# Side-chain replacements in an antibody Fv against a Clostridium nicotinamidase-related amidase

Target amidase sequence: MILEKSYDYLIEKTKPSSFYETNLEEILKKENITEIVISGYMTQMCCDTTAREAFHRGYHVDFLSDATGTIDVNNEVGSISSKDLHKATLIAQSLKFSNVISTMEWMELSNI

Starting antibody Fv: VH: QVQLVQSGAEVKKPGASVKVSCKASGYTFTNYKMHWVRQAPGQGLEWMGRIIPRYDDAKYAPRLQDRVTMTRDTSTSTVYMELSSLRSEDTAVYYCARSYYRSLDYWGQGTTVTVSS VL: DVVMTQSPLSLPVTLGQPASISCKSSQSLLDSYGFTLLNWFQQRPGQSPRRLIYWASNRASGVPDRFSGSGSGTDFTLKISRVEAEDVGVYYCMQGVQLPFTFGQGTRLEIK

The site combined a target helix bearing Met104, Glu105, Met107, Glu108 and Leu109 with strand residues Glu35, Asp62 and Asn99 to Ile101, and loop residues Ser102 and Ile112. The heavy-chain loops reached both helix and strands, while light-chain side chains lay against the two methionines and Ile112.

All structures and binding effects described here were inferred by computation, not observed. Numbering runs sequentially along each chain, without an antibody numbering scheme. Each trial was compared with the best design so far, called the template.

## Trial 1: heavy-chain Y101F

The model output for Y101F indicated impaired binding. Heavy-chain Tyr101, in CDR-H3, had rested against target Met104 and Glu108 and hydrogen-bonded to Glu108 through its backbone. The variant could not be placed reliably. Phenylalanine lacks only the hydroxyl, so the old contacts did not explain the loss.

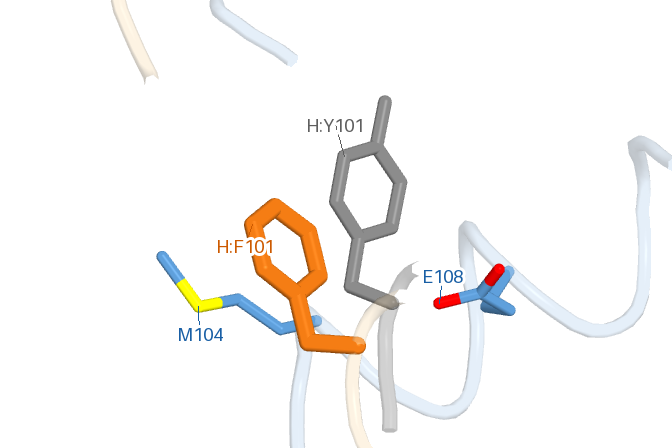
Heavy-chain Y101F, with the old side chain in gray, the new one in orange, and target Met104 and Glu108 in blue. Only one of the repeated predictions is pictured each time, with dashes for its possible hydrogen bonds; a bond that most other predictions lack is treated as absent in the text.

## Trial 2: heavy-chain Y101T

With Y101T, the antibody ranked below the template in predicted binding. No dependable binding arrangement emerged, but a short, branched threonine probably could not cover target Met104 and Glu108 as the ring had.

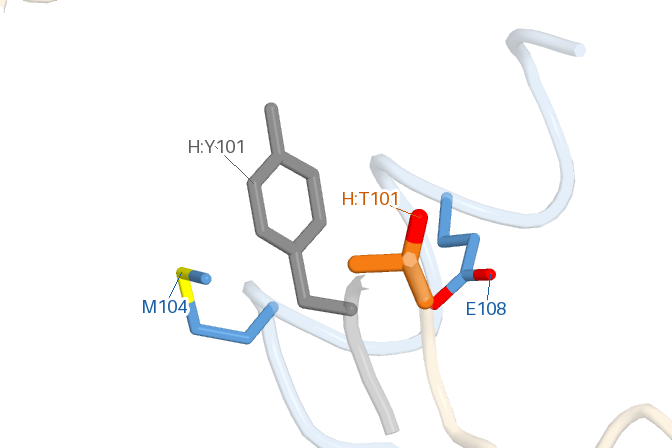
Heavy-chain Y101T laid onto the template's pose, beside target Met104 and Glu108.

## Trial 3: heavy-chain K33Y

Following K33Y, the complex was predicted to be less stable. Heavy-chain Lys33, in CDR-H1, had formed a salt bridge with target Glu108 and hydrogen bonds to the backbones of Glu108 and Asn111. Tyrosine removed the charge and may have been too bulky, although its position remained uncertain.

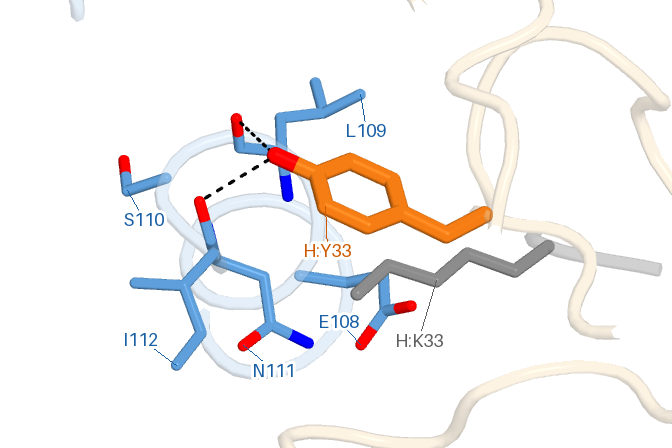
Heavy-chain K33Y beside target Glu108, Asn111 and Ile112.

## Trial 4: heavy-chain R54E

R54E was expected to leave the antibody less able to bind. Heavy-chain Arg54, in CDR-H2, had made salt bridges with target Glu35 and Asp62, and both touched and hydrogen-bonded to His60. The variant's placement was unresolved, but glutamate would plausibly be repelled by this acidic patch.

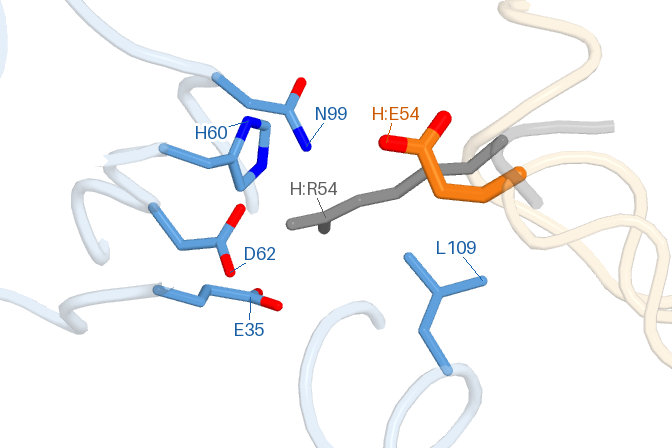
Heavy-chain R54E beside target Glu35, His60 and Asp62.

## Trial 5: heavy-chain R54P

With the template as the baseline, R54P kept predicted affinity about level, and it was not retained. Proline gave up the arginine's contacts and only grazed target Leu109. Heavy-chain Tyr101 gained contact with target Met107, while heavy-chain Asn31 lost its bond to the target Val100 backbone and heavy-chain Tyr100 lost contact with target Glu105. The salt bridges thus appeared dispensable here, perhaps because proline's restraint on the loop compensated.

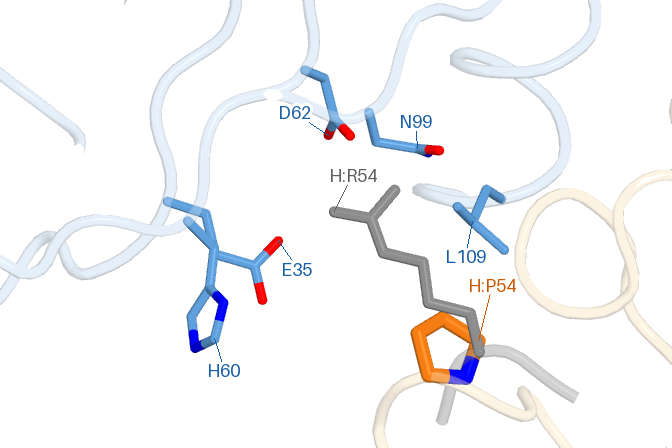
Heavy-chain R54P beside target Glu35, His60, Asp62 and Leu109.

## Trial 6: heavy-chain K33A

When it came to K33A, modelled binding got worse, and no trustworthy complex emerged. Alanine cannot make lysine's side-chain hydrogen bonds, and its methyl group was probably too small to preserve packing against target Glu108.

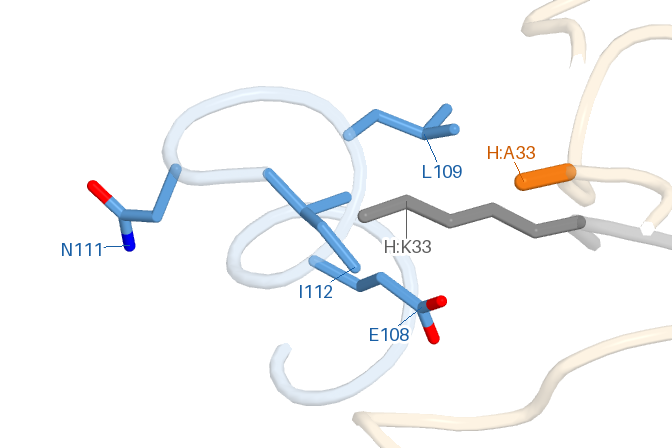
Heavy-chain K33A beside target Glu108, Asn111 and Ile112.

## Trial 7: heavy-chain N31D

The model output for N31D pointed to impaired binding. Heavy-chain Asn31, in CDR-H1, had hydrogen-bonded to target Asn99 and the Val100 backbone while lying against Ile101. Aspartate has a similar shape but is negatively charged and lacks the amide's hydrogen-bond donor. Either difference could have mattered, and the variant's geometry was too uncertain to tell.

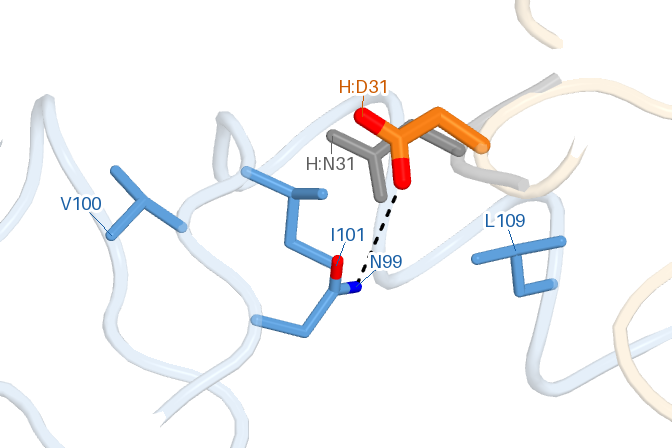
Heavy-chain N31D beside target Asn99, Val100 and Ile101.

## Trial 8: heavy-chain K59V

With K59V, the antibody ranked alongside the template in predicted binding, so the template stayed. Neither lysine nor valine at this CDR-H2 position touched the target consistently, which fitted the neutral result. Heavy-chain Tyr101 lost its packing against target Glu108 at no evident net cost.

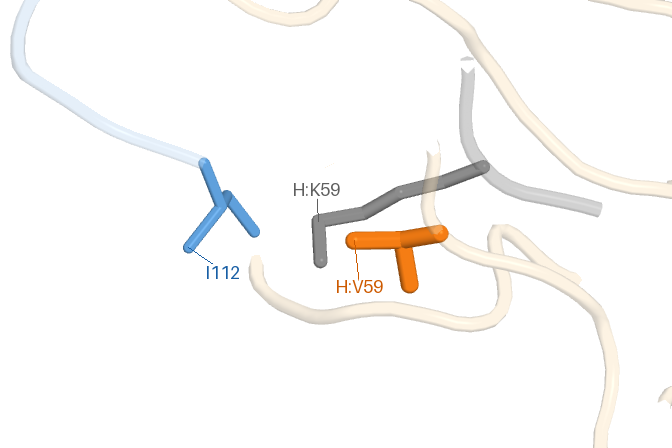
Heavy-chain K59V shown with target Ile112.

## Trial 9: heavy-chain R54S

Following R54S, the complex was computed to be less stable and had no well-defined arrangement. Serine removed the charge that had paired with target Glu35 and Asp62. Proline had done so without penalty, so the difference may have been that serine offered no compensating rigidity.

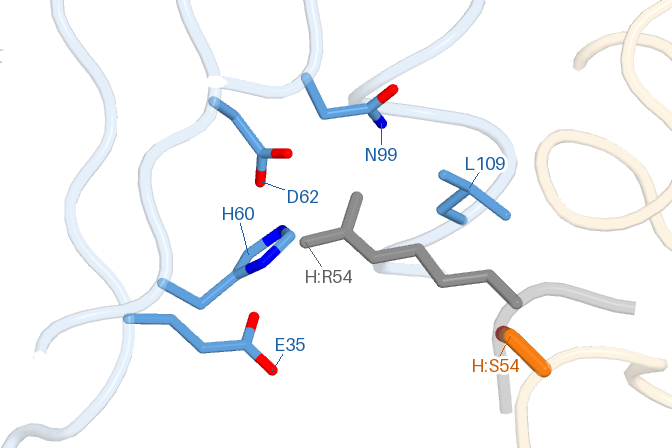
Heavy-chain R54S beside target Glu35, His60 and Asp62.

## Trial 10: heavy-chain Y100R

Y100R was predicted to leave the antibody less able to bind. Heavy-chain Tyr100, in CDR-H3, had lain against target Met104 and Glu105. The variant could not be positioned with confidence. Despite the nearby glutamates, a flexible positive side chain seemed a poor substitute for a flat ring.

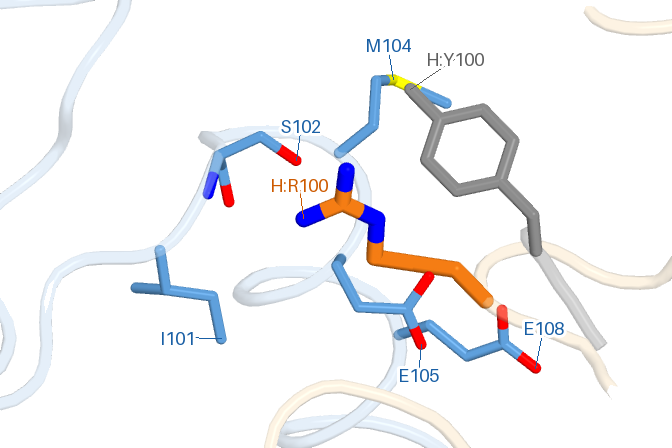
Heavy-chain Y100R laid onto the template's pose, beside target Ser102, Met104 and Glu105.

## Trial 11: heavy-chain Y32N

Relative to the template, Y32N raised predicted affinity, and it was carried forward. Heavy-chain Tyr32, in CDR-H1, had packed against target Glu105, which asparagine only brushed. Elsewhere, heavy-chain Arg50 gained a hydrogen bond to the backbone of target Ile112. The smaller polar residue may have let the loops settle more favorably, since its own contact hardly explained the gain.

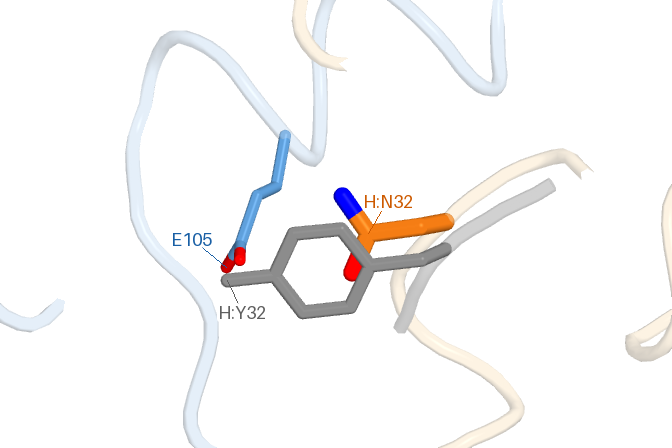
Heavy-chain Y32N beside target Glu105.

## Trial 12: heavy-chain R102K

As for R102K, modelled binding got better, and this variant became the template. Heavy-chain Arg102, in CDR-H3, had leaned on target Ile112, whereas lysine hydrogen-bonded through its backbone to target Glu108. With the charge preserved, the slimmer side chain may have helped the loop's backbone approach the glutamate.

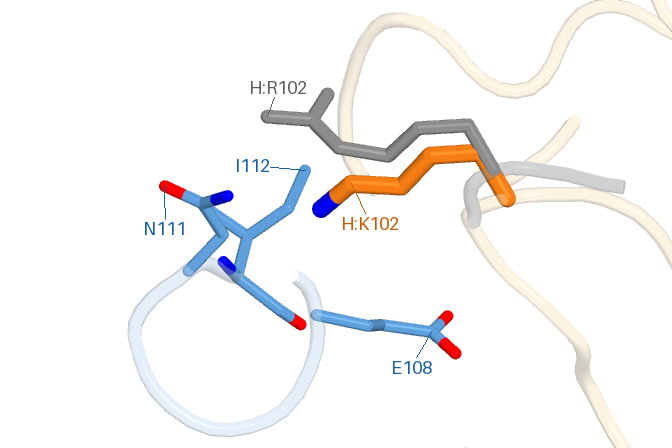
Heavy-chain R102K beside target Glu108, Asn111 and Ile112.

## Trial 13: heavy-chain Y101I

The model output for Y101I showed greatly impaired binding. In this template, heavy-chain Tyr101 spanned target Met104, Met107 and Glu108. Isoleucine kept the backbone bond to Glu108 but packed only against Met104. Heavy-chain Asn32 also lost the hydrogen bond and packing it had by then established with target Glu105, and heavy-chain Tyr100 lost a hydrogen bond to target Ser102. The broad tyrosine therefore seemed to help seat neighboring residues too.

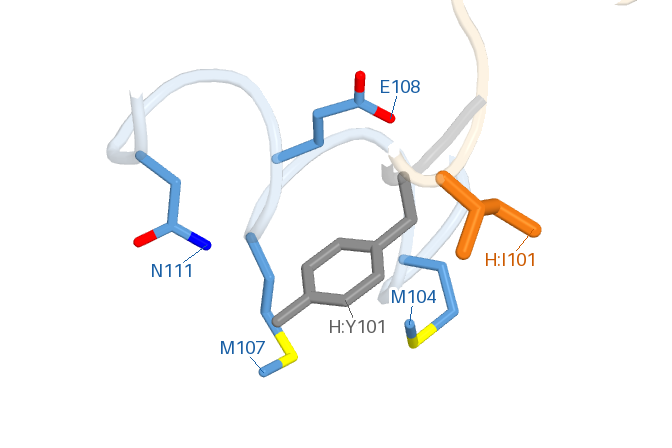
Heavy-chain Y101I beside target Met104, Met107 and Glu108.

## Trial 14: heavy-chain K33V

With K33V, the antibody ranked above the template in predicted binding, and the replacement was kept. Valine gave up the hydrogen bonds to the backbones of target Glu108 and Asn111 but still packed against Glu108, and heavy-chain Ile52 gained contact with target Ile112.

Valine may have fitted a space too large for alanine and too small for tyrosine. However, those had been tried when heavy-chain Lys33 still made a salt bridge, which this template lacked, so context may have mattered as well as size.

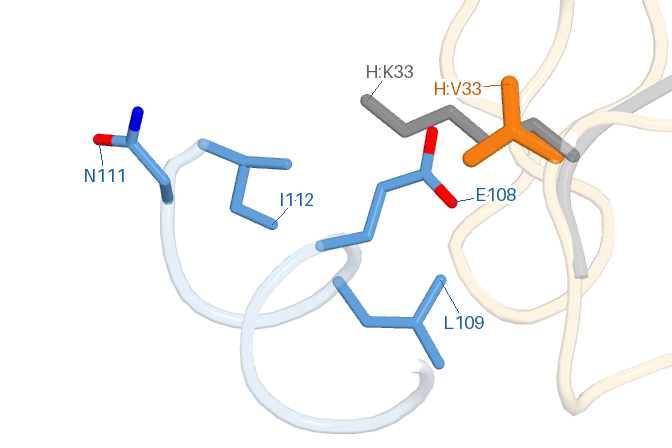
Heavy-chain K33V beside target Glu108, Asn111 and Ile112.

## Trial 15: heavy-chain T28N

Following T28N, the complex was predicted to be about equally stable, and the template was unchanged. Heavy-chain Thr28, in CDR-H1, had scarcely reached target Asn99, whereas asparagine hydrogen-bonded to it. The new bond may merely have replaced bonds to water.

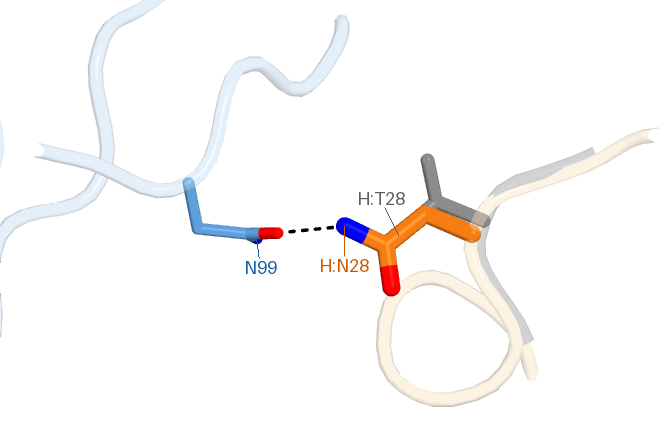
Heavy-chain T28N beside target Asn99.

## The resulting design and what the target favored

The best design carried heavy-chain Y32N+K33V+R102K and ranked far above the start in predicted binding, with moderate confidence in its modelled interface.

Final antibody Fv: VH: QVQLVQSGAEVKKPGASVKVSCKASGYTFTNNVMHWVRQAPGQGLEWMGRIIPRYDDAKYAPRLQDRVTMTRDTSTSTVYMELSSLRSEDTAVYYCARSYYKSLDYWGQGTTVTVSS VL: DVVMTQSPLSLPVTLGQPASISCKSSQSLLDSYGFTLLNWFQQRPGQSPRRLIYWASNRASGVPDRFSGSGSGTDFTLKISRVEAEDVGVYYCMQGVQLPFTFGQGTRLEIK

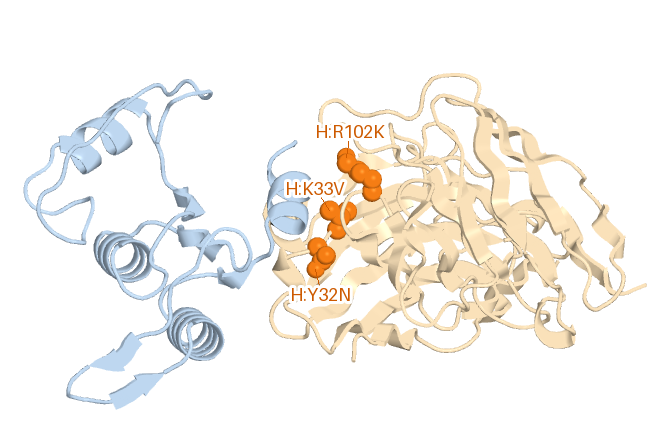
The whole final complex, with the target in pale blue, the antibody in pale orange and the side chains that differ from the start as orange spheres.

The predictions favored aromatic cover over the target helix. Heavy-chain Tyr100 and Tyr101 supplied it, joined by light-chain Phe35 and Trp55 on target Met104 and light-chain Tyr33 on target Met107, although the light chain was never varied. Target Glu108 took hydrogen bonds from heavy-chain Ser99 and the backbones of heavy-chain Tyr101 and Lys102, with lysine preferred over arginine.

In heavy-chain CDR-H1, the predictions favored neutral amides and compact packing: Asn31 against target Asn99 to Ile101, Asn32 against target Glu105, and Valine at position 33 against target Glu108. In CDR-H2, heavy-chain Ile52 covered target Ile112, heavy-chain Tyr55 bonded to target Glu35, and heavy-chain Arg54 paired with target Asp62, though proline was tolerated in its place.

On the heavy chain, the predictions argued against aspartate at 31, alanine or tyrosine at 33, glutamate or serine at 54, arginine at 100, and phenylalanine, threonine or especially isoleucine in place of Tyr101.